Interviewer: The target is a DUF4235 family protein from Actinoalloteichus, possibly just one domain of it: MDDSEIDMTKLNKLFGLIGIVGGAAAAFGQFRKARKSSDRLELAHALTNLAVTVTGAALFARSLRKDDQE

The starting design is a minibinder of 91 residues: SELEIIHLLLIIRQIEIIEAEIDRNGPTDEEINQLLFALGQFIFFIGEQLRRNPSRRVRRLKRRAIRILRRIAPRINSPRFRFALRVLERL

Backbone model:
């Protein structure tokens, strides 16, 4: 009966999953390009993206494990 | 916890870096996609914090992110970005 609550939860989780998977793929490609170009802004971005995505994956996995344990 | 807050701050930093790249080179498909990926993570994790640990700090992080994203929005032509930004605004 609460279709909007179910849709919001699924939508938000989908946003998170796509962001993490897409971010990881983009981070690897960006890192390879930044190494070749010596562009400091691109290198800073690649490192930040990697940190964001790795941390996000760990936190997302913890969230899923907590749901399963309960 | 502090790790969740640090993560949100890192995402905001990434968004700021992407804004700088757009200022320098103009918006590219790669930058728009990276922005969408960052925004997707922010939507999920800020939403978790708003549900579990609502606080003035969490609301300030949300407002800071929205301010930056609204500044970027007129520079890109992306319906997906506009949709995601509306989702964030309604959290």
């Amino acid at each position: 009966m609460d279709d909007s609550e179910i849709d919001m939860t699924k939508l938000n989780k989908l946003f998170g999953l796509i962001g993490i998977v897409g971010g990881a793929a983009a981070a690897f490609g960006q890192f390879r390009k930044a190494r070749k170009s010596s562009d400091r802004l691109e290198l800073a971005h690649a490192l930040t993206n990697l940190a964001v995505t790795v941390t996000g994956a760990a936190l997302f996995a913890r969230s899923l494990r907590k749901d399963d344990q309960e | 916890s502090e790790l969740e807050i640090i993560h949100l701050l890192l995402i905001i930093r990434q968004i700021e870096i992407i804004e700088a790249e757009i200022d320098r080179n103009g918006p590219t498909d790669e930058e728009i996609n990276q922005l969408l990926f960052a925004l997707g993570q922010f939507i999920f994790f800020i939403g978790e914090q708003l549900r579990r640990n609502p606080s003035r700090r969490v609301r300030r992080l949300k407002r800071r992110a929205i301010r930056i994203l609204r500044r970027i929005a007129p520079r890109i032509n992306s319906p997906r970005f506009r949709f995601a930004l509306r989702v964030l605004e309604r959290l």

Where do the two meet?

Designer: The site is mostly helical. The binder's first helix lies along target residues Leu41 to Leu59, passing His45 and Asn49. Its second helix covers a glycine-rich stretch of the target around Gly16, Gly19 and Gly22, and its fourth meets target Phe15. All structures here are predicted, and every binding outcome is computed from their interfaces rather than measured.

Interviewer: Each mutant is compared with the reference, meaning the best design so far. First come F37N and F44Y. Binder Phe37 covers the target from Ile18 to Ala26, while Phe44 touches target Asn12, Lys13, Gly16 and Phe60. True or false: the pair boosts predicted affinity.

Designer: True, predicted affinity goes up, and this mutant becomes the reference. Asn37 hydrogen-bonds to the backbone of target Gly22, and Tyr44 keeps the ring's contacts while adding a hydrogen bond to target Ser63. Glycine leaves the backbone accessible, which may suit a small amide, but neither substitution can be credited alone.

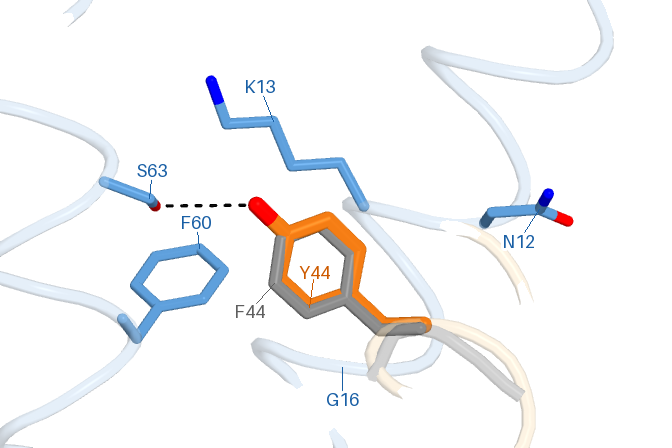
F44Y, with the old side chain in gray, the new one in orange, and target Asn12, Lys13, Gly16, Phe60 and Ser63 in blue. Throughout, dashed lines are the polar contacts of just the one model drawn; a bond that most other predictions lack is treated as absent in the text.

Interviewer: Next are E21R and L91Q. Binder Glu21 rests against target Leu41 and hydrogen-bonds to His45, while Leu91 only grazes target Asn12. Does this improve on the reference?

Designer: No, predicted binding declines. Arg21 forms a salt bridge with target Glu42 but sits near the positive Lys33. Binder positions 21 and 14 both lose their hydrogen bonds to target His45, which may outweigh the new bridge.

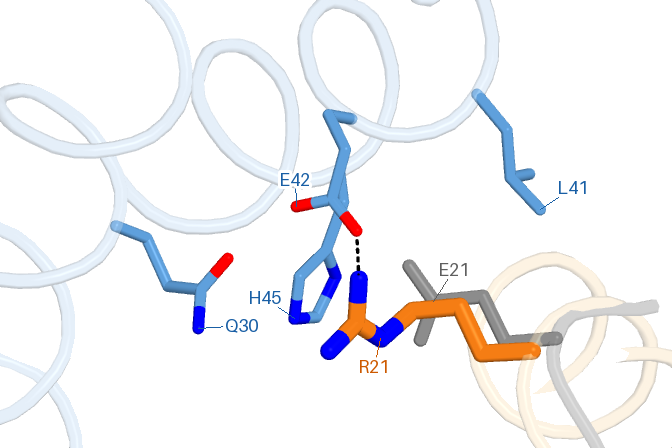
E21R beside target Gln30, Leu41, Glu42 and His45.

Interviewer: Now E21R comes with Q41L. Binder Gln41, in the second helix, lies on target Gly19 and Ile20 and hydrogen-bonds to that glycine's backbone. A gain or a loss?

Designer: A large predicted loss. Leu41 in the binder keeps the same neighbors, but its side chain cannot hydrogen-bond. Arg21 again exchanges the bond to target His45 for a bridge to Glu42. Giving up polar anchors on both helices plausibly explains the drop.

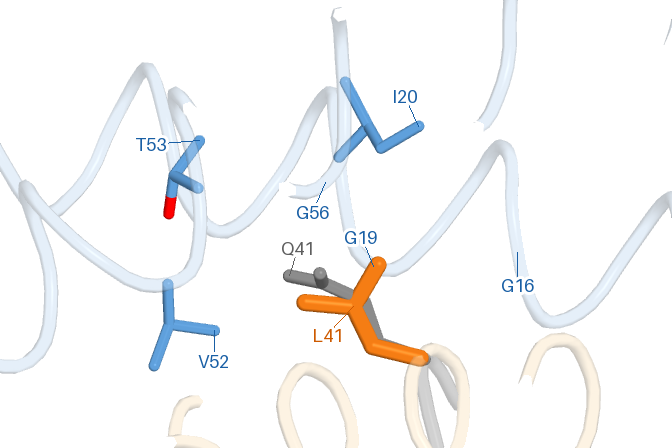
Q41L among target Gly19, Ile20, Val52 and Thr53.

Interviewer: Take L91Q alone, at the binder's last residue, on the fringe of target Asn12. Is it going to bind worse?

Designer: No, it is predicted to bind better, and the reference now carries F37N, F44Y and L91Q. Gln91 still hardly reaches the target, so its own contacts don't explain this. Elsewhere, binder Glu4 and Glu30 gain salt bridges to target Arg62 and Lys33, respectively. The result suggests that E21R is the liability when the two are paired.

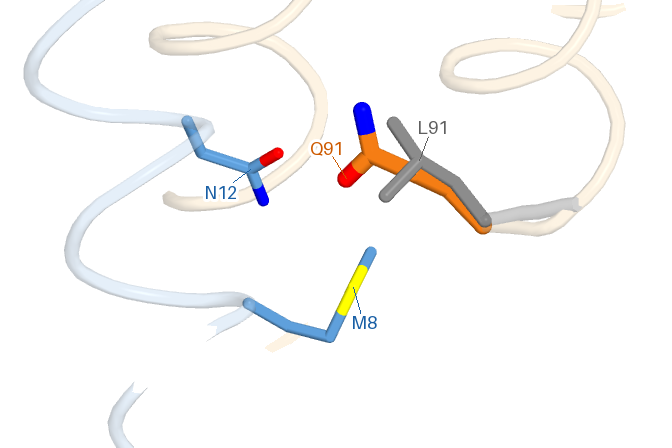
L91Q near target Met8 and Asn12.

Interviewer: Consider Q14L with E21R. Binder Gln14, in the first helix, touches target Thr48 and hydrogen-bonds to His45 and Asn49, sharing that histidine with binder Glu21. Does the mutant gain or lose affinity?

Designer: It loses predicted affinity. Leu14 touches target Thr48, Asn49 and Val52 but makes no hydrogen bonds. Arg21 here bonds to target His45 as well as bridging to Glu42, so the missing amide at position 14 may be part of the cost.

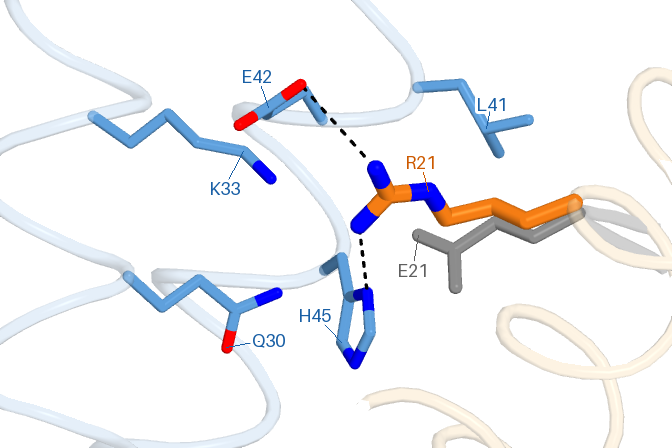
E21R with target Lys33, Leu41, Glu42 and His45.

Interviewer: True or false: Q14L alone, replacing that partner of target His45 and Asn49, boosts affinity.

Designer: False; predicted affinity goes down. Leucine again reaches target Val52 and leaves His45. Added hydrophobic contact apparently cannot repay the loss of hydrogen bonds in this polar patch.

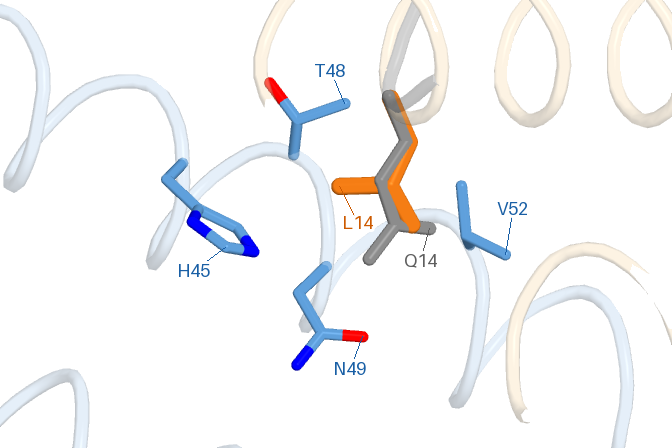
Q14L facing target His45, Thr48, Asn49 and Val52.

Interviewer: What about L3F with V87F? Binder Leu3 rests on target Thr55 and Leu59, and Val87, in the binder's fourth helix, on target Leu11 and Phe15. Is binding improved?

Designer: No, predicted binding is on a par, so the reference stays. Phe87 extends its reach to target Met8, whereas Phe3 only brushes target Leu59. A gain and a loss may cancel, or neither may matter much.

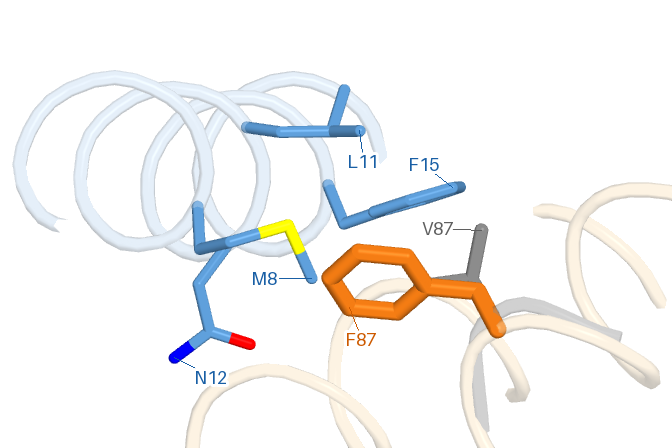
V87F beside target Met8, Leu11, Asn12 and Phe15.

Interviewer: Would L10I with E21K be a gain or a loss? Binder Leu10 skims target Thr48, Ala51 and Val52, and Glu21 sits against target Leu41 and His45.

Designer: A loss, and a large one in the prediction. Ile10 settles on target Val52, but binder Ile11 loses that contact. Lys21 hydrogen-bonds to target His45 yet no longer lies against it or Leu41. That bond alone may be insufficient, though the substitutions aren't separated.

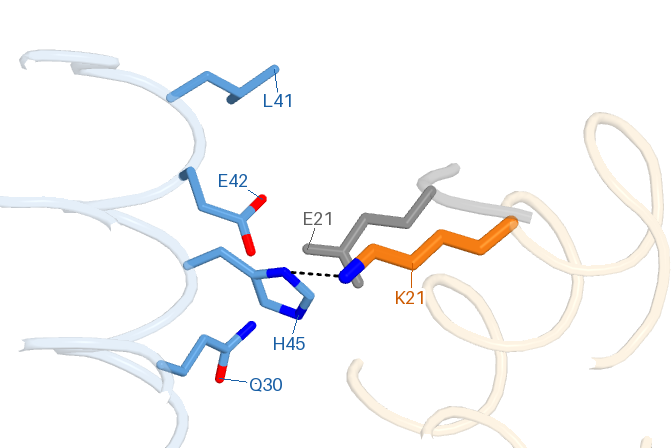
E21K near target Gln30, Leu41, Glu42 and His45.

Interviewer: Next, N37F and Q41F replace the binder amides that bond to the backbone of target Gly22 and Gly19. Will this bind worse?

Designer: Yes, it is predicted to. Phe37 touches target Ile18, Gly22 and Ala26, and Phe41 reaches across to target Val52, Thr53 and Gly56. Both hydrogen bonds vanish, along with one between binder Gly40 and target Gly16. Broader contact seems a poor exchange for them.

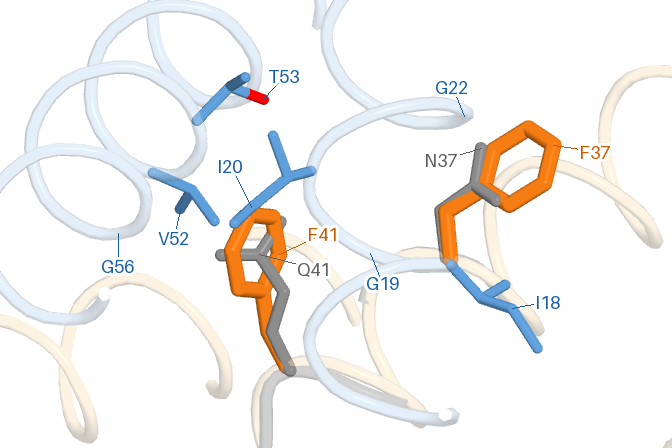
Q41F and N37F with target Ile18, Gly19, Gly22, Val52 and Gly56.

Interviewer: In A20G with E21Q, both original residues touch target Leu41, and the glutamate also bonds to His45. Explain whether affinity is gained or lost.

Designer: The mutant loses a great deal of predicted affinity. Gly20 has no stable contact, and Gln21 keeps only the hydrogen bond to target His45. Uncovering target Leu41 probably hurts, and glycine may also loosen the binder's helix.

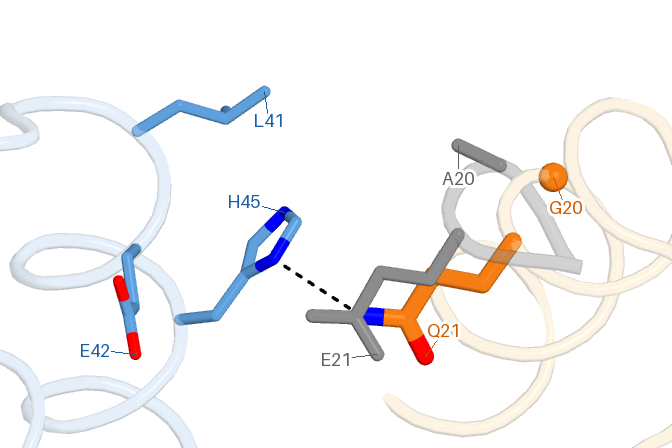
E21Q and A20G beside target Leu41, Glu42 and His45.

Interviewer: True or false: Q14F, putting a ring where glutamine bonds to target His45 and Asn49, raises affinity.

Designer: False; predicted affinity falls sharply. Phe14 touches target Thr48 and Asn49 without either bond. Binder Ile17, Ile18 and Ala20 also lose contacts, suggesting that the bulky ring unseats this part of the helix.

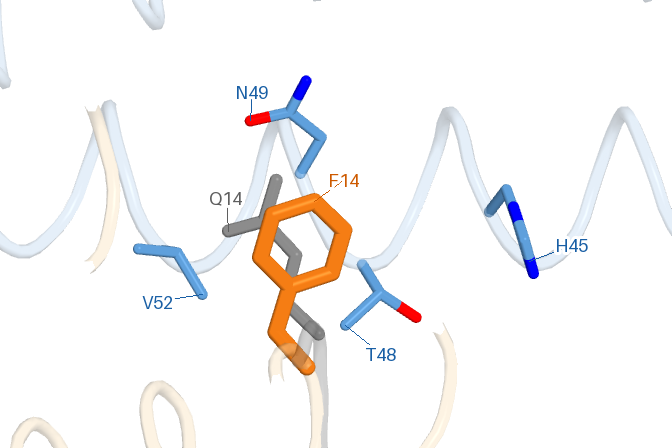
Q14F facing target His45, Thr48, Asn49 and Val52.

Interviewer: Binder Arg24, late in the first helix, forms a salt bridge with target Asp39 and leans on Leu41. Does R24N improve on the reference?

Designer: No, predicted binding declines steeply. Asn24 makes no lasting contact, and binder Gln14 loses hold of target His45. A short, neutral side chain presumably lacks both the reach and the charge to engage the target's loop aspartate.

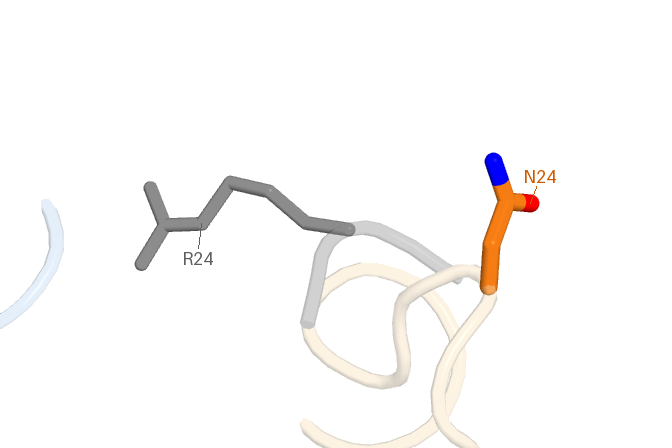
R24N, with the old binder laid onto the new pose and no target residue close enough to draw.

Interviewer: N37F with Y44F restores the starting residues where the reference hydrogen-bonds to target Gly22 and Ser63. A gain or a loss?

Designer: A predicted loss. Phe37 spreads over the glycine-rich stretch again, and Phe44 touches target Ser63 but has no hydroxyl to bond with it. This supports the value of the polar pair with binder Gln91 present, without showing which member matters more.

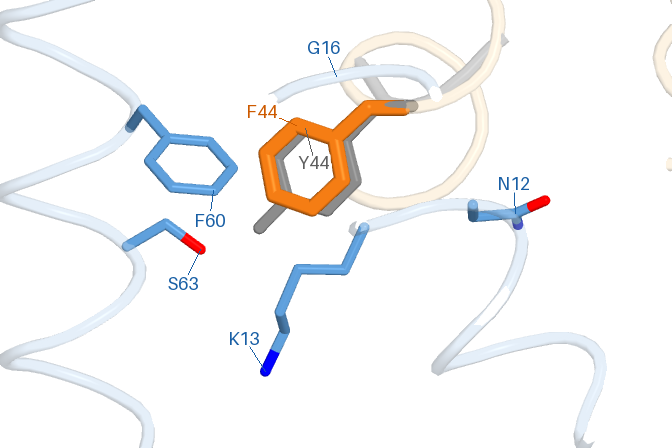
Y44F among target Asn12, Lys13, Gly16, Phe60 and Ser63.

Interviewer: Binder Gly40, in the second helix, makes a backbone-to-backbone hydrogen bond with target Gly16. Is G40T going to bind worse?

Designer: Yes, far worse in the model. Thr40 touches target Phe15, and the backbone bond disappears. Facing glycines let helices approach very closely, so a branched side chain probably wedges them apart.

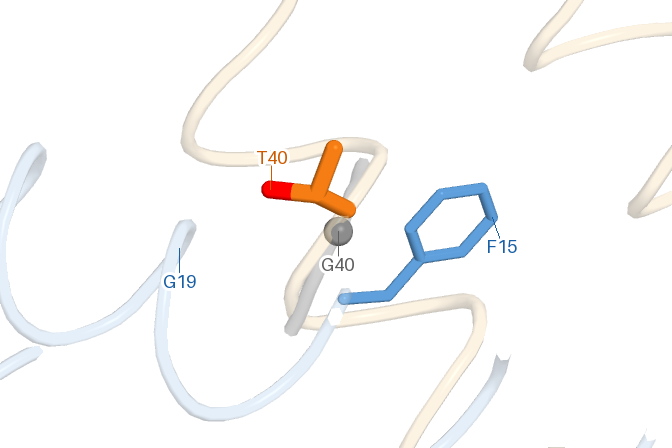
G40T near target Phe15 and Gly19.

Interviewer: Q14H puts another polar residue in place of the glutamine bonded to target His45 and Asn49. Does it gain or lose affinity?

Designer: It loses heavily in predicted affinity. His14 bonds to target His45 but merely touches Thr48 and Asn49. Leucine, phenylalanine and histidine all miss the bond to target Asn49, so glutamine's flexible amide, able to serve both partners, seems to be what fits.

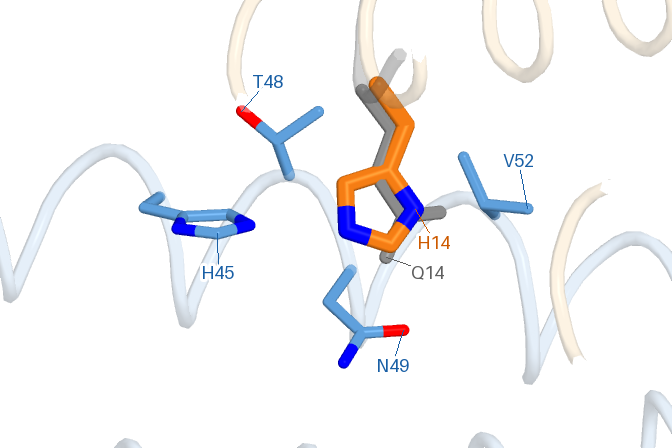
Q14H facing target His45, Thr48, Asn49 and Val52.

Interviewer: Now L3N with F45W. Binder Leu3 touches target Thr55 and Leu59, and Phe45 lies over target Gly56, Leu59 and Phe60. True or false: affinity rises.

Designer: False; computed affinity drops a long way. Asn3 makes only glancing contacts, and Trp45 retains just target Leu59. Binder His7 also loses its hydrogen bonds to the backbone of target Val52 and Gly56. Either the larger ring or the lost leucine could disturb this patch.

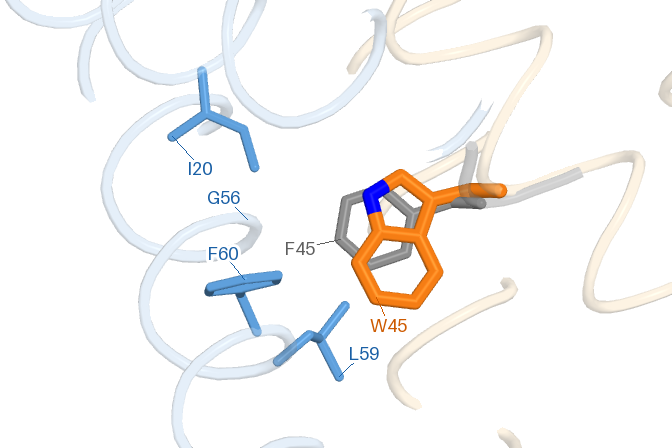
F45W beside target Ile20, Gly56, Leu59 and Phe60.

Interviewer: Binder Asn37 sits on target Gly19 and Gly22, bonding to the latter's backbone. Does N37K improve binding over the reference?

Designer: No, predicted binding declines greatly. Lys37 keeps the bond but leaves target Gly19, and binder Gly40 loses its bond to target Gly16. As with phenylalanine, a larger side chain seems to spoil the close approach of the helices.

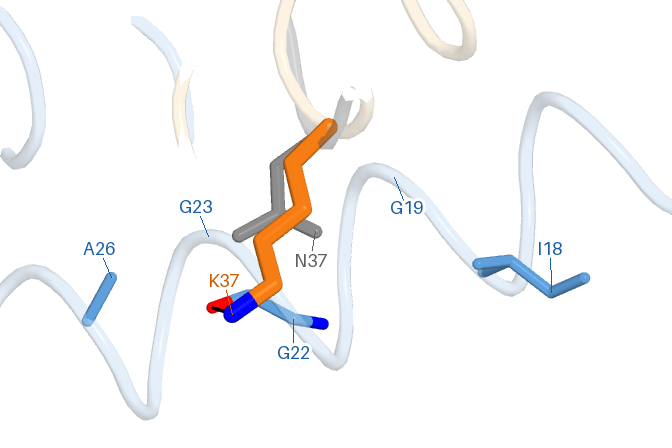
N37K over target Ile18, Gly19, Gly22, Gly23 and Ala26.

Interviewer: Would F45I, replacing the ring on target Gly56, Leu59 and Phe60, be a gain or a loss?

Designer: A large loss is predicted. Ile45 reaches only target Leu59, and binder His7 exchanges its backbone bonds for one to target Thr55. Tryptophan shows similar losses, so phenylalanine's shape probably matters beyond its hydrophobicity.

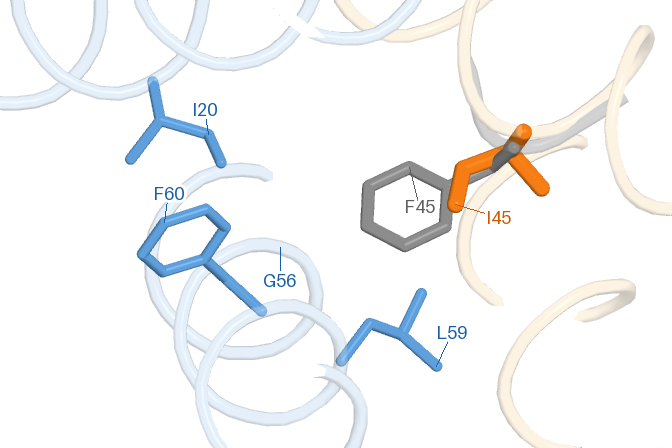
F45I beside target Ile20, Gly56, Leu59 and Phe60.

Interviewer: E21D keeps the charge of the glutamate that touches target Leu41 and bonds to His45. Will it bind worse?

Designer: Yes, it is expected to bind far worse. Asp21, shorter by one carbon, scarcely reaches target His45, and binder Gln14 loses that histidine too. Length evidently counts here, and negative charge alone is not enough.

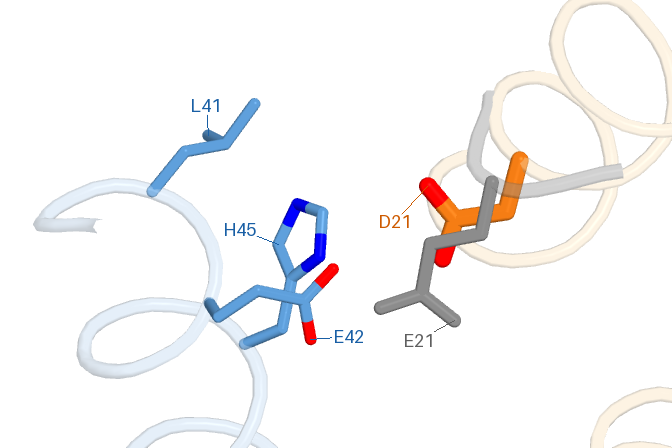
E21D near target Leu41, Glu42 and His45.

Interviewer: Which design is best overall?

Designer: The one carrying F37N, F44Y and L91Q, which has a confidently modelled interface and is predicted to bind far better than the start: SELEIIHLLLIIRQIEIIEAEIDRNGPTDEEINQLLNALGQFIYFIGEQLRRNPSRRVRRLKRRAIRILRRIAPRINSPRFRFALRVLERQ

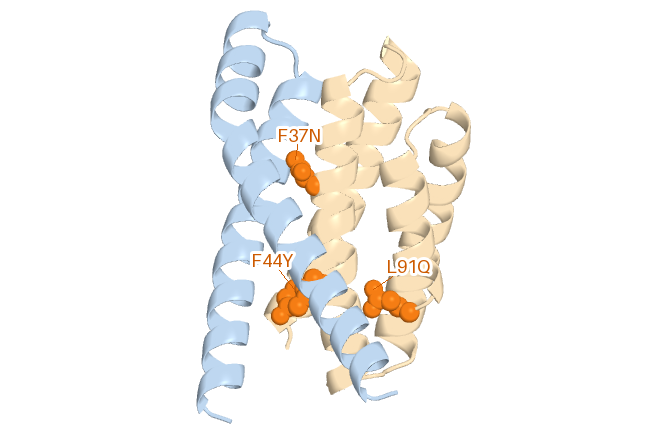
The whole final complex, with the target in pale blue, the binder in pale orange and the side chains that differ from the start as orange spheres.

Interviewer: So what does this target want from a binder?

Designer: On the binder's first helix, the predictions favor polar side chains with the reach to meet specific partners: Gln14 for target His45 and Asn49, Glu21 for target His45 and Leu41, and Arg24 for target Asp39.

On the second helix, they favor a close fit to the target's glycine-rich stretch, with Gly40 leaving room and Asn37 and Gln41 bonding to exposed backbone. Binder Tyr44 offers a ring and a hydroxyl for target Ser63, while Phe45, alongside binder His7, covers the patch around target Leu59. Glutamine is preferred to leucine at position 91, for unclear reasons.

The predictions argue against trading those hydrogen bonds for hydrophobic bulk, enlarging positions 37 or 40, shortening 21 or 24, and replacing the ring at 45. Every mutant with a positive charge at 21 also fares worse, though each carries a second substitution.